The target was the NAD(P)-binding domain-containing protein from Companilactobacillus futsaii.

Target sequence: MQELHLKRLIFMVAMGIYNEIPASVCVQDNVDNNPAQIHNLRAAKVIEASSLDYTFLRPGFLIPGPDSVVITHRGENVSGNTTTISSVGAVAVQLVTGNLQASRDSFGLNQPTTKKI

Starting minibinder sequence: EKVYPAWIFFEDDDEDDEELRETIEEDMEDAKEILEEEGIEVEEIYEAAEDAERVYVSALEVDKEDLEEVISLLLRRFGGRAARAFGFVPLN

In silico complex, binder last:
């Protein structure tokens, strides 16, 4: 059995584990309203309590599309509930290559809006 | 250079570990088939042992250059299950 020494982990959970989805988007997916999200929140808490150098990715519903993404952090509301598959791949590669640094951080993966706010 | 797309799971009193383990094993076999059909070399199925308590990893080994395609293929196939059971394991 080959053993891996875990130090760096990029881990996908989901939007809503911090109740960060506003009413204008879809509160039903927030962990307070969606029991399935409790598993994602517990996984995040276990990893946060560890010594792993983690980064969480919090996509919404996965759809096809370009790799254009807006990142939100803990404490920020997300701006939508869909995420393109190519955005997840692009962010994950940037984290692996070191082009994006996110030591012990959590990224909401939002689609860019077409309207300025 | 190698990267390890992985299923990560936690033993918890609130879950049926046997059903979770079976689902992960099936998903890993399907993932290997999908990647190999697309010409991506998948070297081994690894189960990492001895981690922080309650953290278990079952991993595939792929070339780093294939990572973006691997993620795209797995998310297209598994969707939300990949988002919950799929992670990346660091360098040895």
């Amino acid at each position: 059995m080959q053993e891996l020494h875990l130090k760096r982990l990029i881990f996908m959970v989901a939007m809503g584990i911090y109740n960060e989805i506003p009413a204008s988007v879809c509160v039903q997916d927030n962990v307070d309203n969606n029991p399935a999200q409790i598993h994602n929140l517990r996984a995040a808490k276990v990893i946060e309590a560890s010594s792993l150098d983690y980064t969480f990715l919090r996509p919404g519903f996965l759809i096809p599309g370009p790799d254009s993404v807006v990142i939100t952090h803990r404490g920020e509301n997300v701006s939508g509930n869909t995420t393109t598959i190519s955005s997840v791949g692009a962010v994950a590669v940037q984290l692996v290559t070191g082009n994006l640094q996110a030591s012990r951080d959590s990224f909401g993966l939002n689609q860019p809006t077409t309207k300025k706010i | 250079e190698k990267v390890y797309p992985a299923w990560i799971f936690f033993e918890d009193d609130d879950e049926d570990d046997e059903e979770l383990r079976e689902t992960i094993e099936e998903d890993m076999e399907d993932a290997k088939e999908i990647l190999e059909e697309e010409g991506i070399e998948v070297e081994e199925i690894y189960e990492a042992a001895e981690d922080a308590e309650r953290v278990y990893v079952s991993a595939l080994e792929v070339d780093k250059e294939d990572l973006e395609e691997v993620i795209s293929l797995l998310l297209r196939r598994f969707g939300g299950r990949a988002a919950r059971a799929f992670g990346f394991v660091p360098l040895n």

All structures and outcomes here are computed predictions, untested by experiment.

## Design 1

For the binder carrying F10V + D14Q + L67T + F86R, predicted association with the target was disfavored relative to the starting sequence. The smaller Val10 no longer reached target Ile47, and Thr67, in the binder's second helix, lost target Val96. Arg86 traded packing against target Met12 for a backbone hydrogen bond. The lost hydrophobic contact probably outweighed the gains, and the starting binder remained the parent sequence.

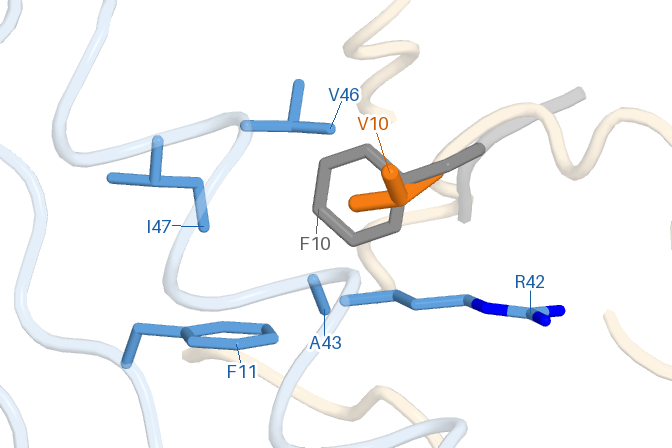
F10V beside target Phe11, Arg42, Ala43, Val46 and Ile47, with the old side chain gray, the new one orange and target residues blue. Dashes in these pictures mark polar contacts in a single prediction; the discussion ignores those that don't recur across predictions.

## Design 2

Engineered into the parent sequence, D14W + A59L + L67Y + L75W loosened predicted binding. Binder Leu75 had rested against target Met12, Leu62, Ile85 and Val88, but tryptophan kept only the last two. Although Tyr67 added target Ala92, the binder shifted and lost its backbone hydrogen bond to target Ile10. Bulkier rings may have kept the helix from seating well.

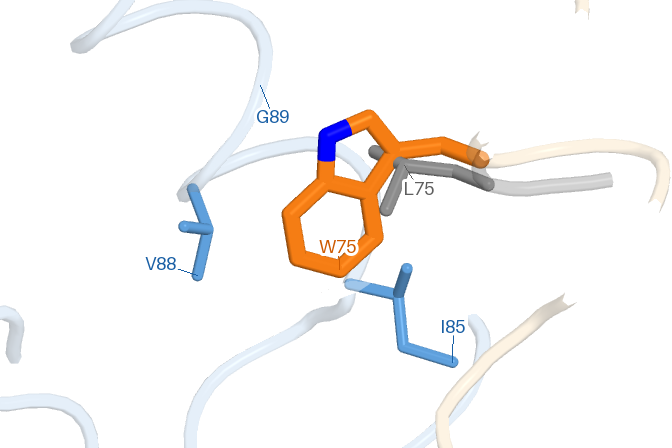
L75W near target Ile85, Val88 and Gly89, with the old binder overlaid on the new pose.

## Design 3

In the I8L + R81H + A83R + A85H variant, the modelled interaction was strengthened. On the binder's first strand, Leu8 kept target Leu9 and Phe11 while adding Ile47. On the fourth, His85 met target Phe11 and Ala43, where alanine had made no lasting contact. Arg83, in the preceding loop, leaned against target His39. This broader coverage plausibly helped, though no single replacement could be credited. All four were carried into the new parent sequence.

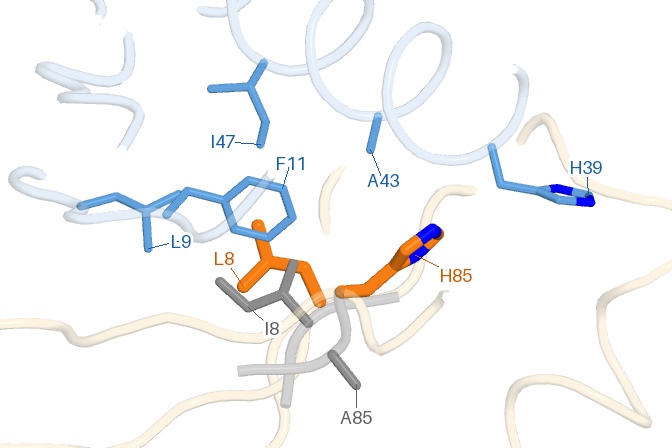
I8L and A85H with target Leu9, Phe11, His39, Ala43 and Ile47.

## Design 4

With F10D + E53S + E68D + L75S, predicted association was strongly disfavored relative to the parent sequence. Binder Phe10 had covered Ala43, Val46 and Ile47 on a target helix, which aspartate only grazed. Ser75 gave up leucine's packing against target Met12 and Val88. Short polar side chains probably left both greasy patches poorly covered.

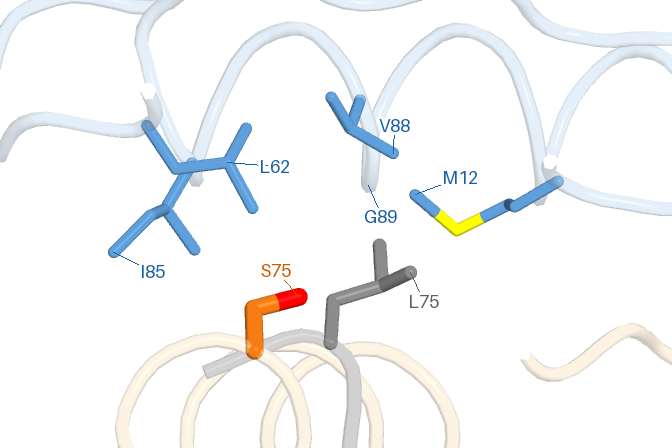
L75S with target Met12, Leu62, Ile85, Val88 and Gly89.

## Design 5

Introducing D13P + A48V + I71V + G87A loosened computed binding. Proline removed the salt bridge between binder Asp13 and target Arg42, and Val48 lost alanine's contact with target Leu4. The binder moved, with the shorter Val71 meeting target Val88 and Gly89 but leaving Ala92 and Val93. Either the missing charge pair or the altered packing could have contributed.

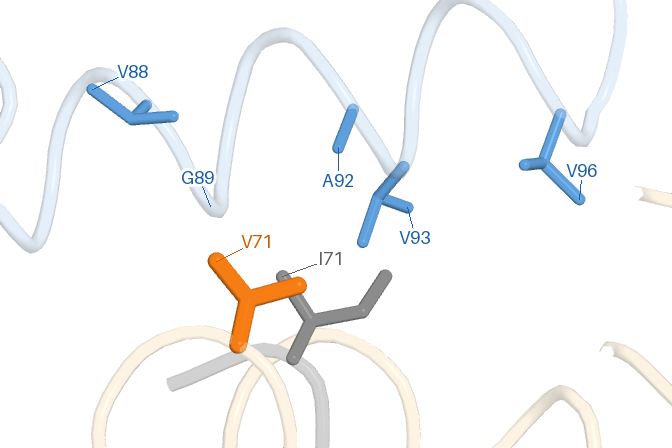
I71V beside target Val88, Gly89, Ala92, Val93 and Val96.

## Design 6

In the Y4E + F10Y + A49E + R54F variant, the predicted interaction was greatly weakened. Glu4 abandoned target Leu4, a nonpolar partner better suited to the old tyrosine ring. Tyr10, just a hydroxyl larger than phenylalanine, made no stable contact, though that may have reflected the whole binder's change of position. Phe54 picked up target Met1, apparently too little to compensate.

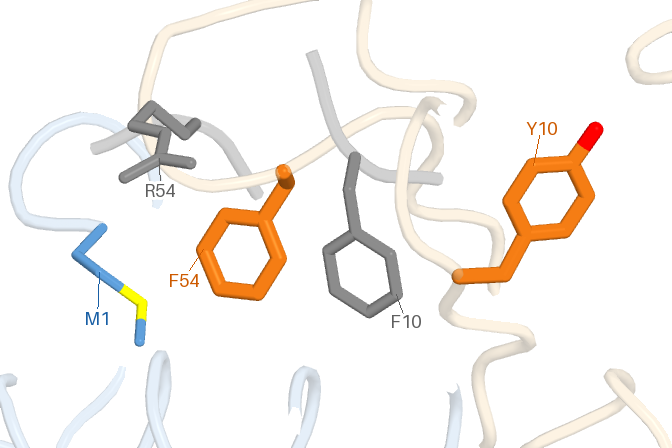
F10Y and R54F with target Met1, the old binder superimposed on the new pose.

## Design 7

For the binder carrying F10D + E19K + H85I + F86P, modelled association was heavily disfavored. Binder Phe86 had formed a backbone hydrogen bond with target Met12. Proline, which lacks an amide hydrogen and fits strands poorly, made none. As the binder repositioned, Asp10 lost the target helix, and Ile85 exchanged target Phe11 and Ala43 for Met12. Losing backbone pairing and aromatic packing together likely explained the drop.

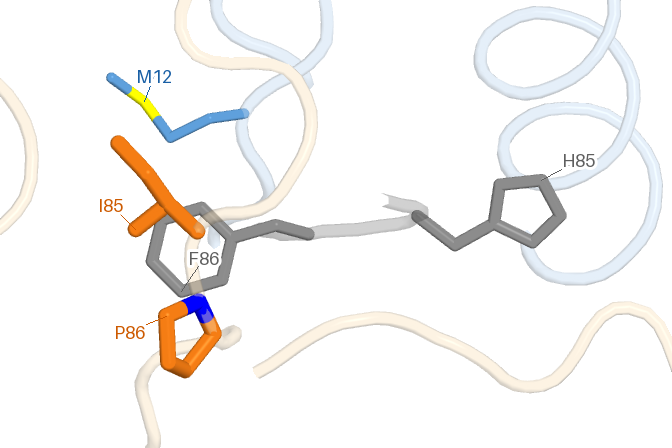
H85I and F86P near target Met12, with the old binder overlaid on the new pose.

## Design 8

Built into the parent sequence, Y4M + L67F + H81Y + F86R sharply loosened predicted binding. Yet Met4 still touched target Leu4, Phe67 added target Ala92, and Arg86 kept the backbone bond to target Met12. Binder Ile71 did lose target Ala92 and Val93, perhaps crowded by the new ring at 67, but the contacts did not fully explain so large a decline.

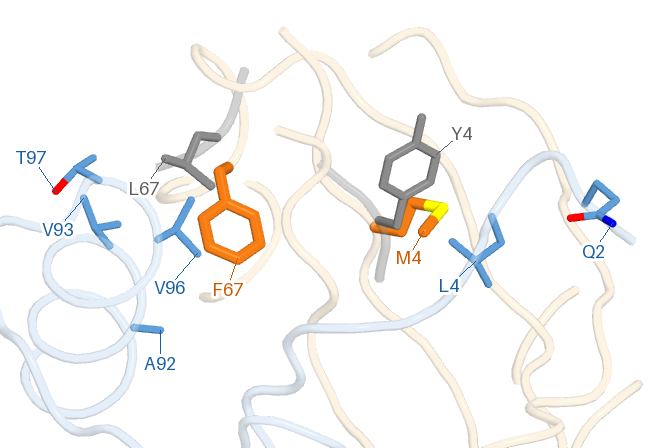
L67F and Y4M with target Gln2, Leu4, Ala92, Val93, Val96 and Thr97.

## Design 9

In the Y4L + E47A + L75W + H81E variant, the computed interaction was much weaker. Trp75 lay against target Leu62 instead of Met12 and Val88, and leucine at binder position 4 only brushed target Leu4. The binder shifted, as it had with tryptophan in design 2, again suggesting that the ring was too large for this site.

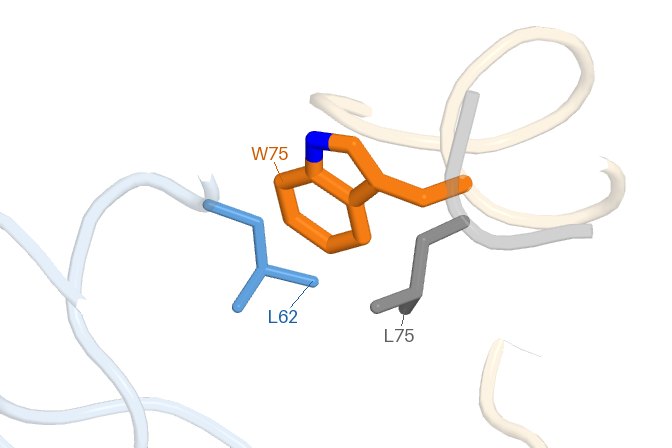
L75W beside target Leu62, with the old binder superimposed on the new pose.

## Design 10

With F10M + E47L + A49G + V57E, predicted association was less favorable than for the parent sequence. Met10, still large and nonpolar, retained target Ala43, Val46 and Ile47, while Leu47 gained target Leu4. On the binder's third strand, however, Glu57 lost valine's contact with target Leu6. Placing a charge at that hydrophobic contact was one plausible cost.

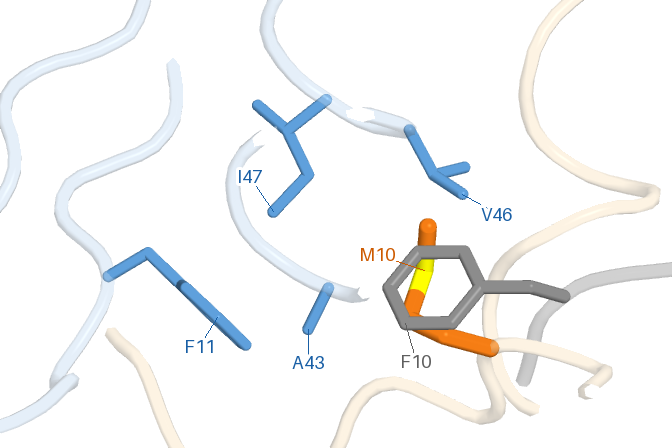
F10M with target Phe11, Ala43, Val46 and Ile47.

## Design 11

Adding Y4F + D51E + R54H + E61R to the parent sequence loosened modelled binding. Phe4 preserved the packing against target Leu4, and Glu51 skimmed target Ser51 much as aspartate had. Arg61 lost glutamate's hydrogen bond to target Gln2, and His54 lost a glancing contact with target Val46. These small changes offered only a tentative explanation.

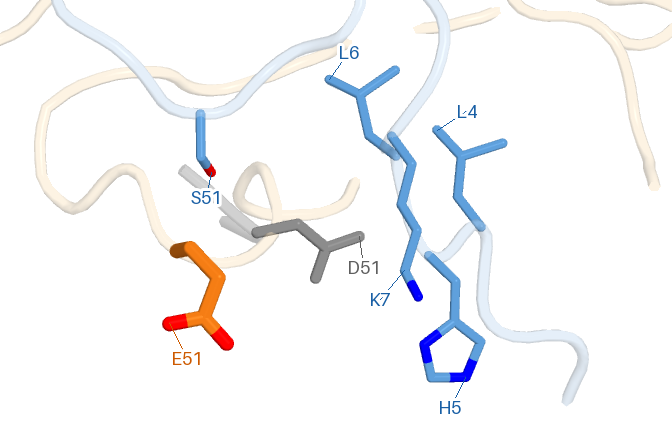
D51E with target Leu4, His5, Leu6, Lys7 and Ser51.

## Design 12

In the L8Y + I45S + L67M + F88Y variant, the predicted interaction was severely weakened. Binder Leu8 had nestled among target Leu9, Phe11 and Ile47, whereas tyrosine held only Phe11. Met67 kept leucine's partners, and Tyr88 kept the backbone bond to target Ile10. A rigid, polar-tipped ring at position 8 was therefore a reasonable suspect, though it was never tested alone.

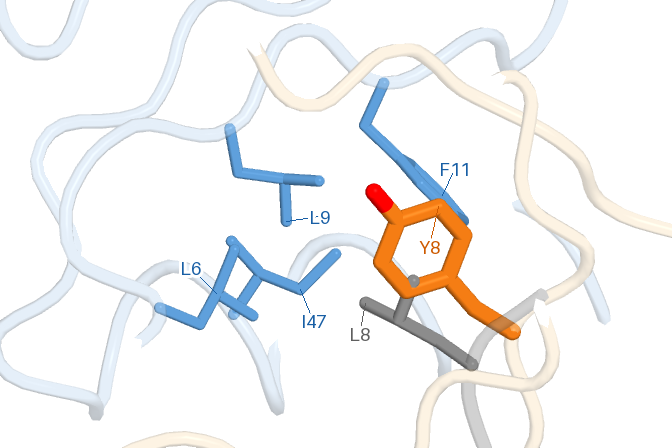
L8Y among target Leu6, Leu9, Phe11 and Ile47.

## Design 13

For the binder carrying V3L + R54E + I71N + G87A, computed association was strongly disfavored. The binder could not be placed reliably, so there were no new contacts to interpret. Its Ile71 had lain against Gly89, Ala92 and Val93 on a target helix, a nonpolar surface that would probably suit asparagine's amide poorly.

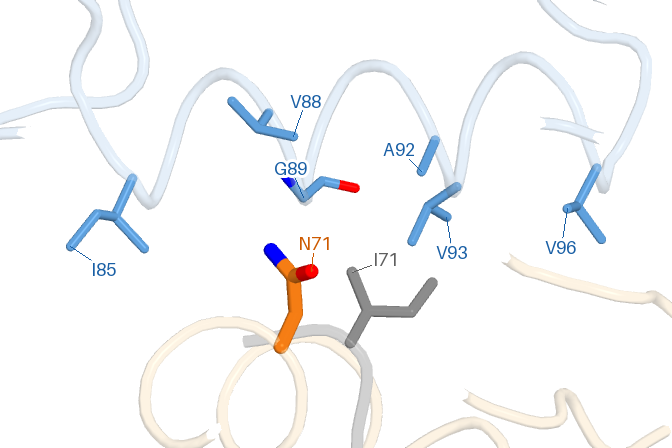
I71N with target Ile85, Val88, Gly89, Ala92, Val93 and Val96.

## Design 14

Engineered into the parent sequence, Y4A + R54V + L75Y + G79W greatly loosened predicted binding. Ala4 lost tyrosine's contact with target Leu4. Tyr75 and the nearby loop residue Trp79 both reached target Leu62, but position 75 lost target Val88 and the binder was displaced. The added bulk may have bought local contacts at the expense of overall fit.

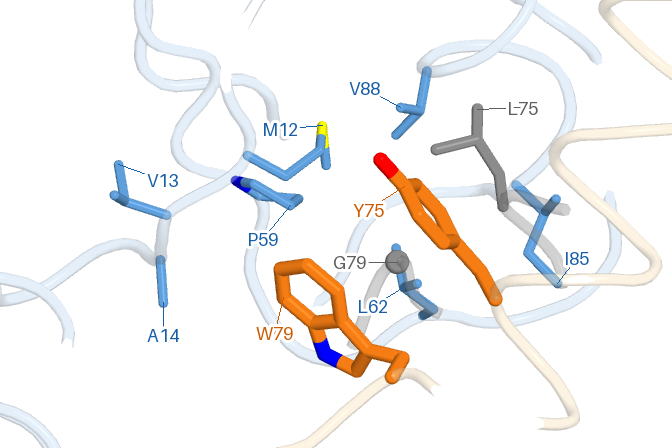
L75Y and G79W near target Met12, Pro59, Leu62, Ile85 and Val88, with the old binder overlaid on the new pose.

## Design 15

In the V3I + E47R + E61I + V89A variant, the modelled interaction was weakened. Reversing the charge at binder position 47 left its faint contact with target Met1 unchanged. The likelier costs were Ile61, whose side chain could not hydrogen bond to target Gln2, and the small Ala89, which surrendered valine's packing against target Leu4 and Leu6.

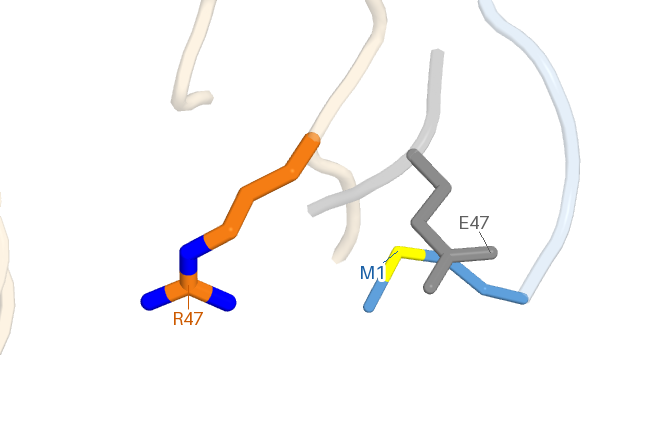
E47R beside target Met1.

## Design 16

For the binder carrying D12E + A48V + F86L + F88I, predicted association was favored over the parent sequence. Binder Asp12 had lacked a stable partner, but glutamate, one carbon longer, formed a salt bridge with target Arg42 and a hydrogen bond with target His39. Leu86 and Ile88 kept their backbone bonds to target Met12 and Ile10, respectively, and added packing against those same residues, suggesting a closer fit than phenylalanine allowed. Position 48 switched from target Leu4 to Leu6. Their separate contributions were unresolved, and all four replacements were kept.

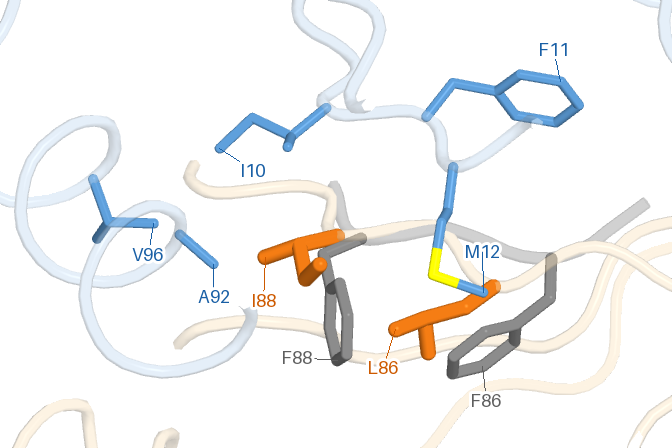
F88I and F86L with target Ile10, Phe11, Met12, Ala92 and Val96.

## What the predictions favored

Design 16 was the best overall, with far better predicted binding than the start. It combined I8L + R81H + A83R + A85H with D12E + A48V + F86L + F88I.

Final sequence: EKVYPAWLFFEEDDEDDEELRETIEEDMEDAKEILEEEGIEVEEIYEVAEDAERVYVSALEVDKEDLEEVISLLLRRFGGHARRHLGIVPLN

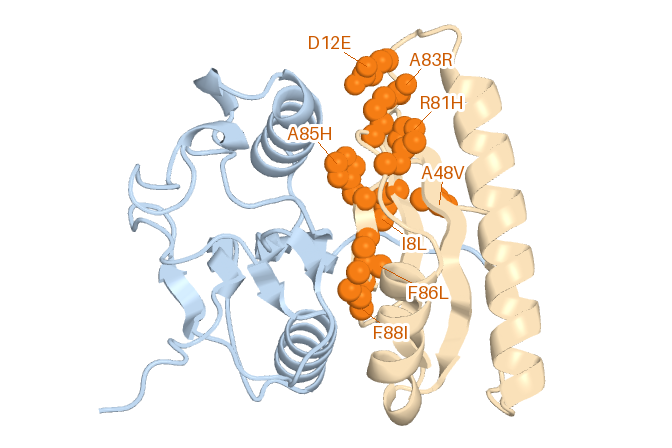
The final complex, with the target pale blue, the binder pale orange and side chains that differ from the start as orange spheres.

Because replacements came in groups, the preferences at each position remained inferences. The predictions favored a binder strand paired with the target backbone at Ile10 and Met12, carrying branched aliphatic side chains at 86 and 88. They also favored broad hydrophobic coverage: binder Leu8 and Phe10 over target Leu9, Phe11 and the Ala43 to Ile47 helix face, Leu67, Ile71 and Leu75 along the target helix from Ile85 to Val96, and Tyr4, Val48 and Val89 against target Leu4 or Leu6.

Around that core, the favored polar side chains were long enough to find partners: binder Glu12 at target His39 and Arg42, Arg83 at target His39, His85 at target Phe11 and Asn40, and Glu61 at target Gln2. The predictions argued against aromatic rings at binder positions 8, 67 and 75, small or polar residues at 10, 71 and 75, and proline in the pairing strand.